Client: The target is a K-box domain-containing protein from Brassica.

Target sequence: MDQKELDQMRKVVTELMKELKAMAMARTTVDVESYILKAKIKNREEELDHKRKVVKELEMDNLILDLEDGCRSLDDLSQTEVNDLRSYTSEKIAWFEREISRQSEPSTSVNEPILGDDVPKASDHVAPEGGPSSLPSDDNEDMKKRDGESSKSGGADDA

Starting minibinder: SREIKMLKALALEYGKMFFQYEYRAIEAAPKSGREARRLLREPRDNRLMARGLLSQARRVAAQ

Modelled complex:
Amino acid sequence: MDQKELDQMRKVVTELMKELKAMAMARTTVDVESYILKAKIKNREEELDHKRKVVKELEMDNLILDLEDGCRSLDDLSQTEVNDLRSYTSEKIAWFEREISRQSEPSTSVNEPILGDDVPKASDHVAPEGGPSSLPSDDNEDMKKRDGESSKSGGADDA
Amino acid sequence: SREIKMLKALALEYGKMFFQYEYRAIEAAPKSGREARRLLREPRDNRLMARGLLSQARRVAAQ
């Protein structure tokens, strides 16, 4: 094999190696972009789910206020509205029962440092109080503006 | 403080009663519209009481 053929083969191999490296880099970039897009989609879905819950709680609170004021009647509710109200009120009752039980627990074994220490953190039952923020269901941001009604933010996601 | 804790506990009881009346009104509606409307009127005072107690607890805590 003469010297010119060897030089030509080296050039071909060098160009192939460049192309394979460029293809590998391009593939890696696509994989990273795909991962980033999937993470963004997941975060967006979680944000939408949270917003759906907030909107639903506002709808339930407004519906309860309308029922109390006589602006709407239980006879006029759709079956979907009735089912949603039943679920909402059940969730609120359960949340209050958990909070009442947590407040009633004897703190003797813990020697309750609430007096100046940590704001009692009730994790998922939690929340509860933290400073002067009171009724979590009542205090949820958007829902605080539902005309002075207790917020449904004490809904499970906010508790 | 102990006073804040008591105010919060009482507010929680009134808040629970409010939603219990709402739940019962929903359950009563297919059977008796009169009973359902009665149950809807009862909880307004409980809601207002719970809100008032929490406002008072916040004021005490800010002192």
């Amino acid at each position: 094999m003469d010297q010119k053929e060897l030089d030509q083969m080296r050039k071909v191999v060098t160009e192939l190696m460049k192309e394979l490296k460029a293809m590998a880099m391009a593939r890696t970039t696509v994989d990273v972009e795909s991962y980033i897009l999937k993470a963004k989609i997941k975060n967006r879905e979680e944000e939408l789910d949270h917003k759906r819950k907030v909107v639903k709680e506002l709808e339930m609170d407004n519906l309860i206020l309308d029922l109390e004021d006589g602006c709407r009647s239980l006879d006029d509710l759709s079956q979907t509205e009735v089912n949603d109200l039943r679920s909402y009120t059940s969730e609120k009752i359960a949340w209050f029962e958990r909070e009442i039980s947590r407040q009633s627990e004897p703190s003797t074994s813990v020697n309750e440092p609430i007096l100046g220490d940590d704001v009692p953190k009730a994790s998922d039952h939690v929340a509860p109080e933290g400073g002067p923020s009171s009724l979590p269901s009542d205090d949820n941001e958007d829902m605080k503006k539902r005309d002075g009604e207790s917020s449904k933010s004490g809904g499970a996601d906010d508790a | 403080s102990r006073e804040i804790k008591m105010l919060k506990a009482l507010a929680l009881e009134y808040g629970k009663m409010f939603f219990q009346y709402e739940y019962r009104a929903i359950e009563a509606a297919p059977k008796s519209g009169r009973e359902a409307r009665r149950l809807l009127r009862e909880p307004r005072d409980n809601r207002l009481m719970a809100r008032g107690l929490l406002s008072q607890a916040r004021r005490v805590a800010a002192q």

Consultant: All the structures and binding effects here are computed estimates that only experiments could confirm.

Client: In the first step, do the binder swaps Glu27→Gln and Arg58→Lys reduce affinity for the target?

Consultant: No, predicted affinity stays about the same, so the starting design remains the baseline. Glu27, on the binder's first helix, forms a salt bridge with the target's Arg86. In a shifted pose, Gln27 hydrogen-bonds to that arginine, apparently an adequate substitute. Position 58, on the second helix, has no lasting target contact with either side chain.

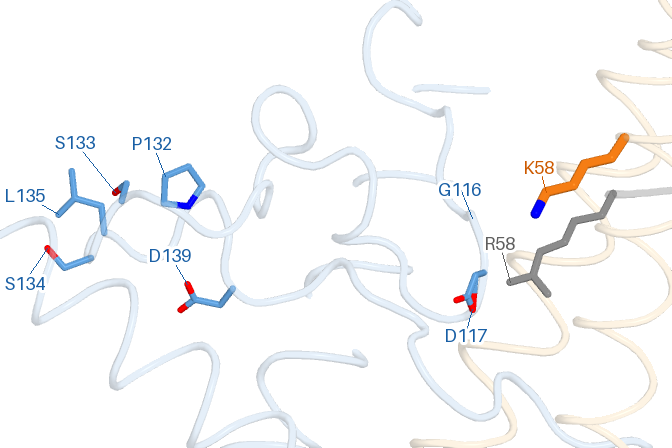
Arg58→Lys, with the old side chain gray, the new one orange, and target residues including Asp117, Leu135 and Asp139 blue. These views use one predicted model apiece and draw its polar contacts as dashes; the text follows the consensus of the predictions, so the two can differ.

Client: What's the effect of Tyr23→Ser with Arg47→Glu on binding?

Consultant: Strongly negative, as predicted binding goes. The binder's Tyr23 lies against the target's Arg86, Thr89 and Ile93, while Arg47 on its second helix forms a salt bridge with target Glu68. The variant cannot be placed reliably. Serine gives up the ring and glutamate would face a like charge, so either could be responsible.

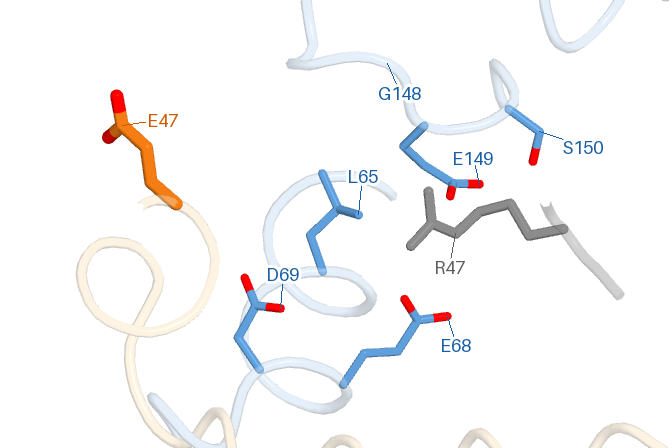
Arg47→Glu overlaid on the baseline pose, near target Leu65, Glu68 and Asp69.

Client: Evaluate Tyr23→Asn alone: better binder, worse binder, or equivalent?

Consultant: A worse predicted binder, with no dependable pose. Asparagine is short and polar, and probably cannot cover the target's Thr89, Ile93 and Arg86 as a broad aromatic ring does.

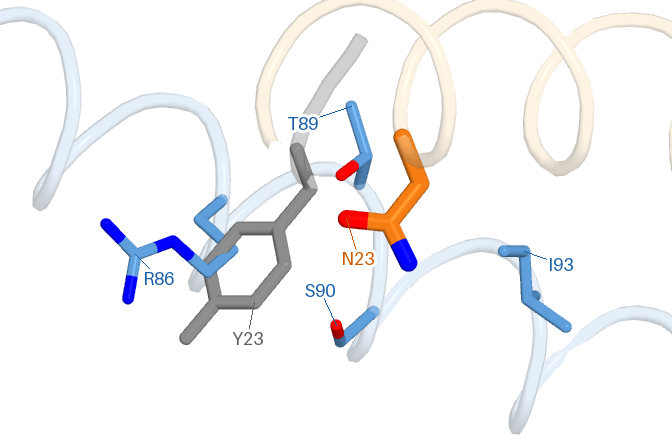
Tyr23→Asn beside target Arg86, Thr89, Ser90 and Ile93.

Client: Does Gly15→Thr with Tyr23→Glu reduce affinity?

Consultant: Yes, it reduces predicted affinity, and the pose is uncertain. The binder's Gly15 just grazes target Phe96, so threonine might crowd that spot. Glutamate at 23 could in principle pair with target Arg86, but it sacrifices the ring's packing, as serine and asparagine do.

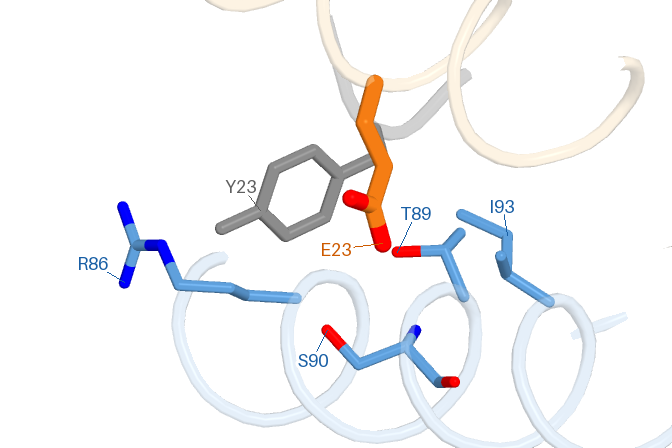
Tyr23→Glu overlaid on the baseline pose, with target Arg86, Thr89 and Ile93.

Client: What do Phe18→Leu and Leu40→Ala together do to binding?

Consultant: The computed effect is strongly negative. The binder's Phe18 rests on target Ile64 and Glu68, and Leu40, on its second helix, meets target Leu67 and Leu74. Both swaps trim hydrophobic surface, which may explain why no clear pose emerges, but their separate costs are unknown.

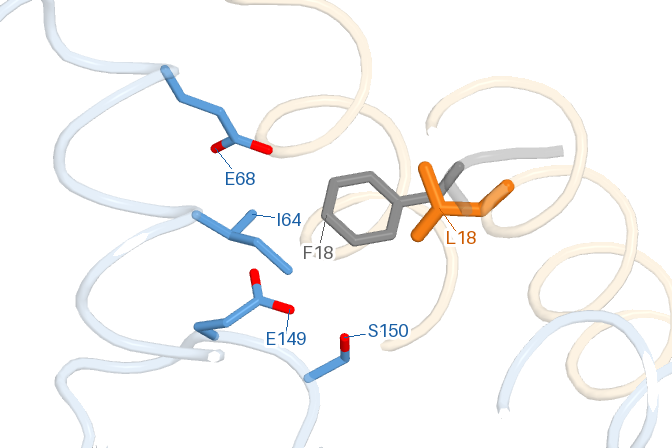
Phe18→Leu set on the baseline pose, near target Ile64 and Glu68.

Client: Is the binder better, worse or equivalent with Leu12→Glu and Glu22→Asp?

Consultant: Far worse in the predictions, and hard to place. Leu12, on the binder's first helix, nestles among target Phe96, Glu99, Ile100 and Gln103, so glutamate would bring charge into a partly greasy patch beside another acid. The binder's Glu22 touches target Ile64 and sits near the like charge of Glu68. Aspartate keeps that charge with less reach.

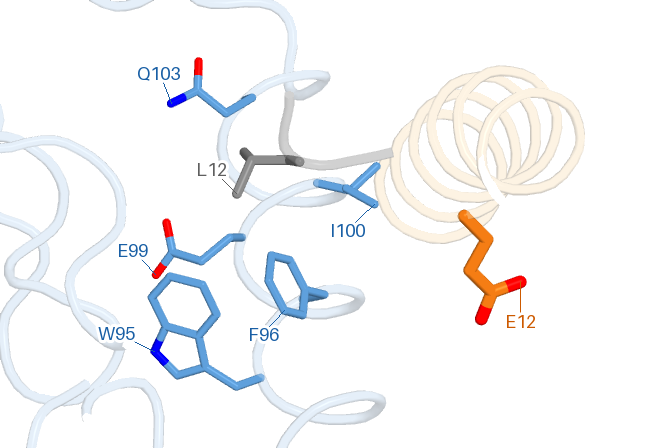
Leu12→Glu set on the baseline pose, among target Phe96, Glu99, Ile100 and Gln103.

Client: Do Phe18→Lys and Gln20→Ile lower affinity?

Consultant: Yes, predicted affinity falls, and the variant's placement is unclear. Lysine at 18 could in principle attract target Glu68, but it gives up the ring that lies on Ile64. The binder's Gln20, also on the first helix, leans on target Ile93, and branched isoleucine may fit there differently despite being hydrophobic. Either swap could be behind the loss.

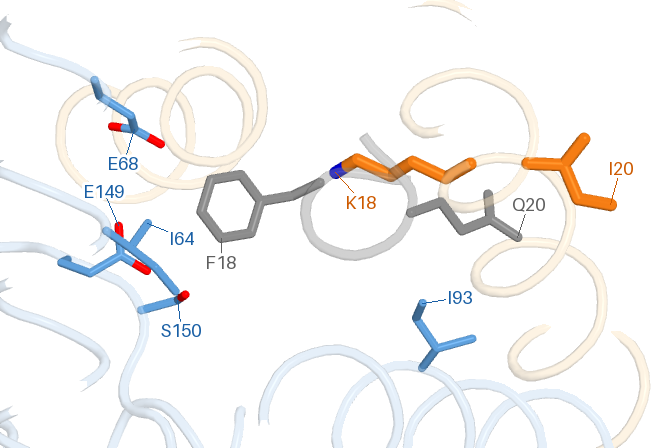
Phe18→Lys and Gln20→Ile overlaid on the baseline pose, with target Ile64, Glu68 and Ile93.

Client: What's the effect of Leu12→Lys with Glu22→Lys?

Consultant: Strongly negative for predicted affinity, and there is no trustworthy pose. The lysines might have complemented the target's Glu99 and Glu68, yet they fare badly, like the acidic pair at these positions. Losing leucine's hydrophobic fit would explain both results, although position 22 also changes each time.

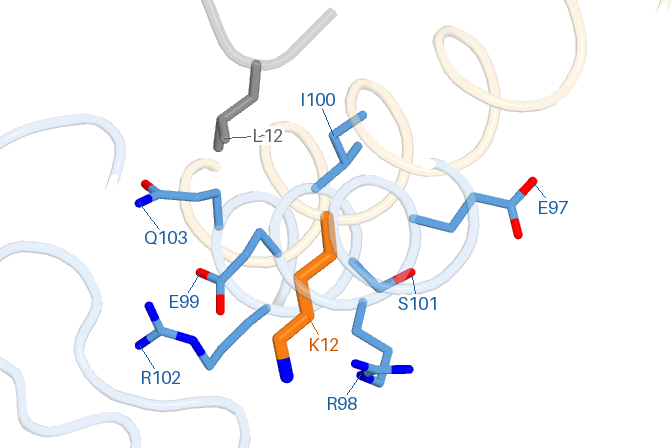
Leu12→Lys overlaid on the baseline pose, with target Glu99, Ile100 and Gln103.

Client: How does Arg58→Lys rate by itself: better, worse or equivalent?

Consultant: About equivalent, by prediction. The pose moves, but neither side chain holds a steady contact with the target. That suggests Glu27→Gln is also roughly neutral in the first step.

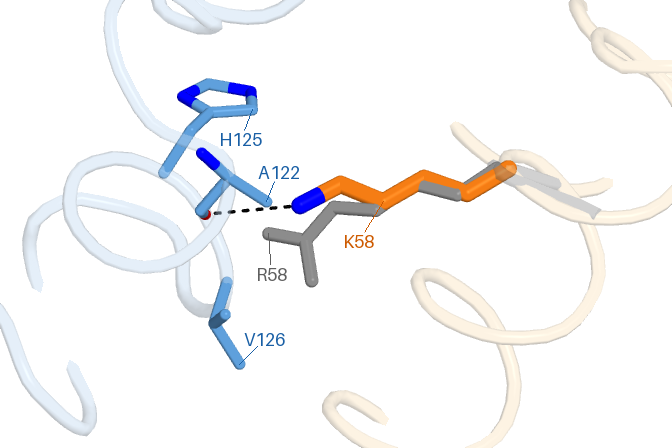
Arg58→Lys with the old binder laid onto the new pose, near target Ala122, His125 and Val126.

Client: Does Ala25→Glu cost any affinity?

Consultant: Yes, modelled binding is weaker, with no settled pose. Ala25, on the binder's first helix, lightly touches target Leu74. A longer, charged side chain probably fits poorly beside that hydrophobic residue.

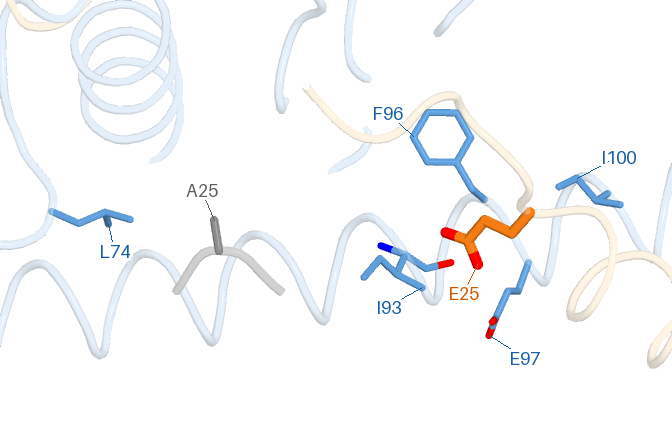
Ala25→Glu set on the baseline pose, with target residues including Leu74.

Client: What's the effect of Lys16→Arg?

Consultant: Neutral for predicted affinity, and the swap isn't kept. Arginine lies along target Phe96, Glu97 and Ile100 just as lysine does. The salt bridge to Glu97 disappears as the pose shifts, while the binder's Arg37 gains one with target Asp75. Either the packing matters more than the bridge, or the loss and gain may cancel.

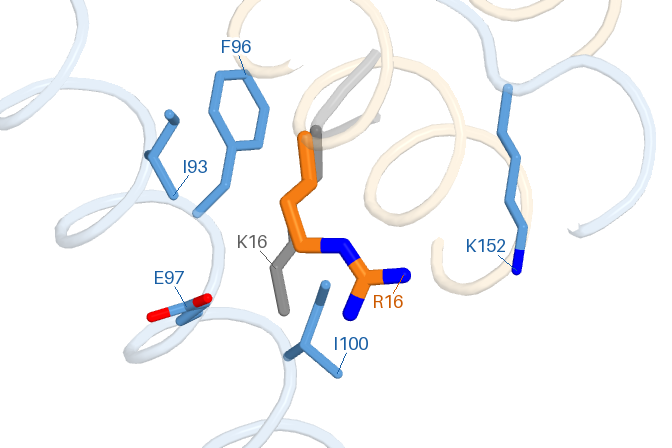
Lys16→Arg beside target Phe96, Glu97 and Ile100.

Client: Evaluate Ile26→Val with Glu27→Lys: better, worse or equivalent?

Consultant: A far worse predicted binder. The binder's Ile26 presses against target Leu85 and Arg86, and its Glu27 pairs with that same arginine. With the variant's pose unresolved, I can only infer that valine thins the packing, that lysine repels Arg86, or both.

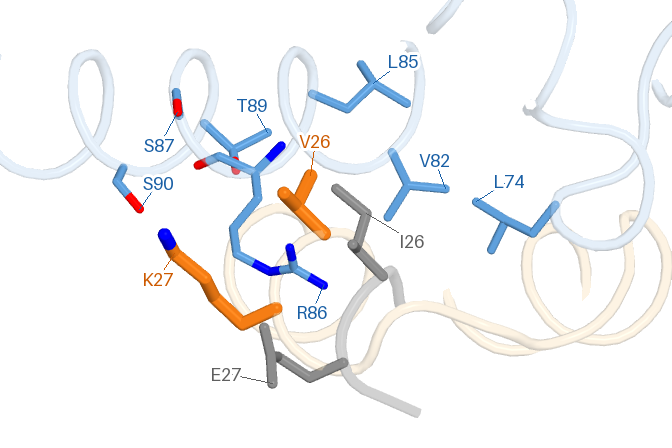
Ile26→Val and Glu27→Lys overlaid on the baseline pose, near target Val82, Leu85 and Arg86.

Client: Does Tyr23→Thr with Ile26→Tyr reduce the binder's affinity?

Consultant: Yes, it lowers predicted affinity, again without a reliable pose. Threonine removes the ring that covers target Thr89 and Ile93. A tyrosine one helical turn along does not rescue the design, and may be too bulky for isoleucine's place against target Leu85 and Arg86.

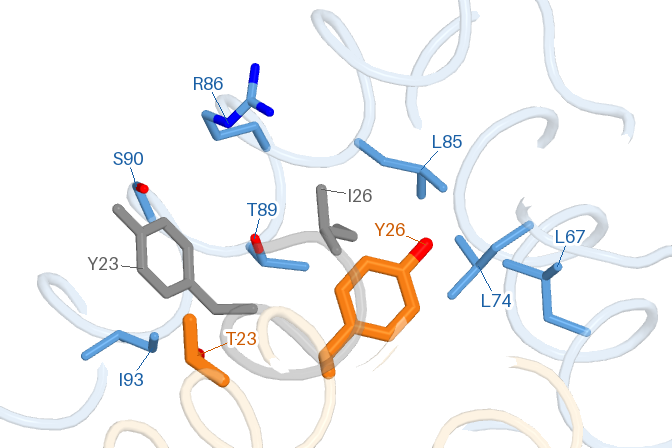
Tyr23→Thr and Ile26→Tyr set on the baseline pose, with target Leu85, Arg86, Thr89 and Ile93.

Client: What's the effect of Pro43→Ala on binding?

Consultant: Strongly positive for predicted affinity, and this variant becomes the baseline. The pose shifts, but proline and alanine both merely brush target Glu68, so the contacts don't explain the gain. Proline lacks the backbone hydrogen that helical bonding needs, so alanine may steady the binder's second helix, which carries Leu40 and Arg47.

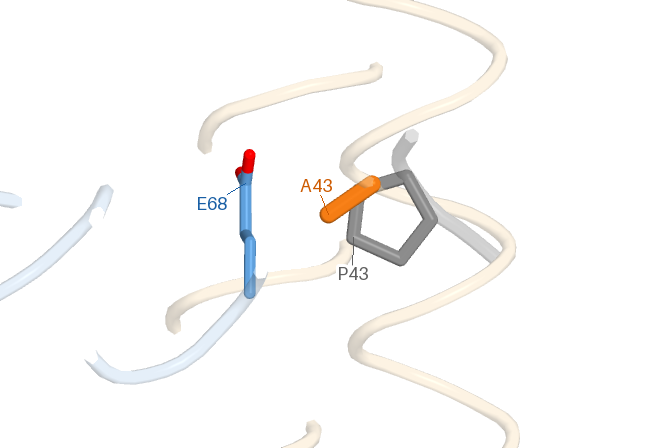
Pro43→Ala next to target Glu68.

Client: With Ala43 in place, do Ala9→Val and Arg58→Leu make a better, worse or equivalent binder?

Consultant: A far worse one in the predictions, so neither is kept. In a shifted pose, the binder's Val9 packs against target Gln103, which alanine only skims. Leu58 loses arginine's faint touch on target Asp139. Those small changes don't account for so large a drop, though valine is less suited to a helix than alanine.

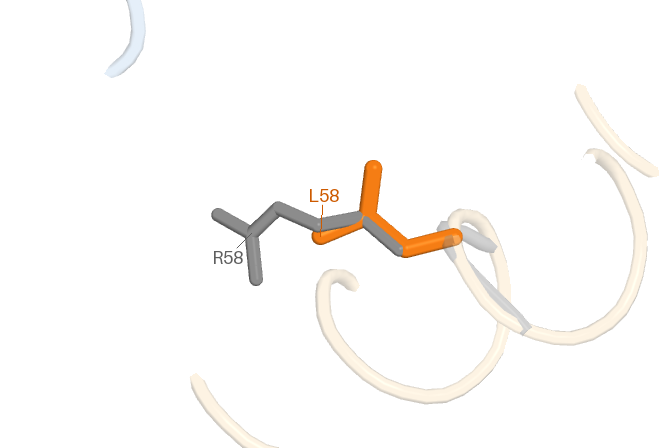
Arg58→Leu with the old binder laid onto the new pose and no target residue close enough to draw.

Client: Does Arg58→Lys reduce affinity on this baseline?

Consultant: No, it leaves computed affinity about as is, and the baseline stands. The pose moves and the glancing contact with target Asp139 goes here too, so that loss is unlikely to explain the previous step.

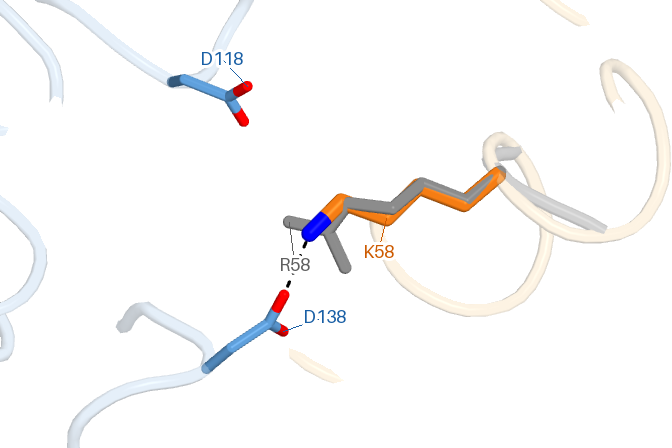
Arg58→Lys with the old binder laid onto the new pose, near target Asp118 and Asp138.

Client: What's the effect of Phe18→Leu with Glu22→Val?

Consultant: Positive for predicted binding, and both swaps join the baseline. The binder's Val22 keeps the contact with target Ile64, adds Thr89, and removes a negative charge near Glu68. Its Leu18 gives up phenylalanine's packing on Ile64 and only grazes Glu68. As the pose shifts, however, the binder's Phe19 reaches Ile64 and its Arg47 packs against Glu68. Relief of charge repulsion is a plausible cause, though neither swap appears alone. Since Leu18 is tolerated here, Leu40→Ala looks the likelier culprit in the earlier pairing, albeit on a different baseline.

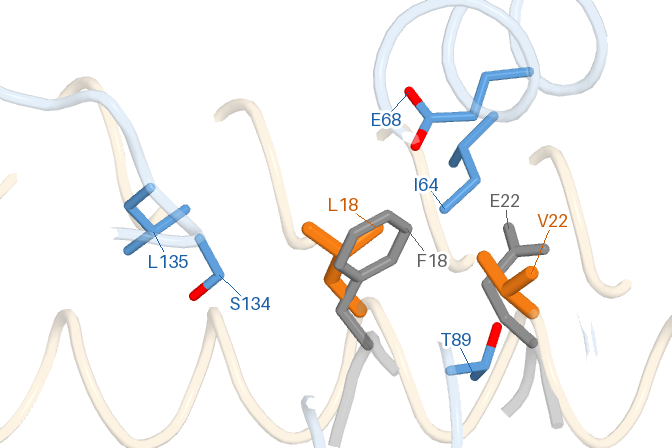
Phe18→Leu and Glu22→Val with target Ile64, Glu68 and Thr89.

Client: Which design ranks best overall?

Consultant: The one carrying Phe18→Leu, Glu22→Val and Pro43→Ala. It is predicted to bind far better than the start, with a confidently modelled interface.

Its sequence: SREIKMLKALALEYGKMLFQYVYRAIEAAPKSGREARRLLREARDNRLMARGLLSQARRVAAQ

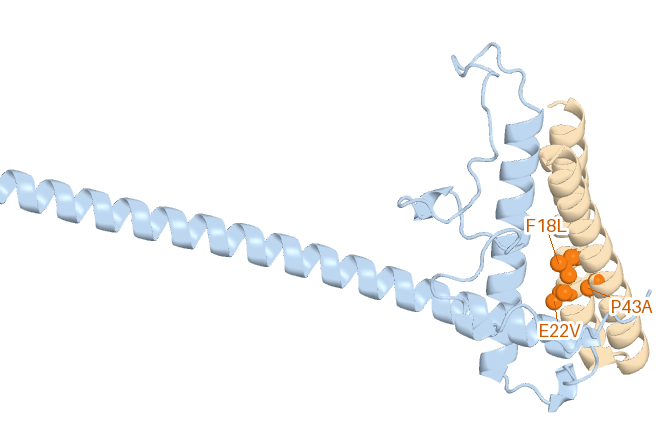
The final complex, with the target pale blue, the binder pale orange, and side chains that differ from the start as orange spheres.

Client: So what does this target want from a binder?

Consultant: The predictions favor a mostly hydrophobic stripe along the binder's first helix. Leu12 and the long stem of Lys16 cover target Phe96 and Ile100, while Phe19 spans target Ile64, Thr89, Lys92, Ile93 and Phe96. A small nonpolar residue appears to suit position 22. Tyr23 and Ile26 rest on target Arg86, which also takes a salt bridge or hydrogen bond from position 27. On the second helix, the predictions favor leucine at 40 against target Leu67 and Leu74, arginine at 47 paired with target Glu68, and alanine over proline at 43. Lysine and arginine serve about equally at 16 and 58.

Single swaps argue against a short polar residue at binder position 23 and glutamate at 25. Paired swaps argue, less certainly, against charge at 12, smaller side chains at 26 and 40, and like charges facing the target's Glu68 or Arg86.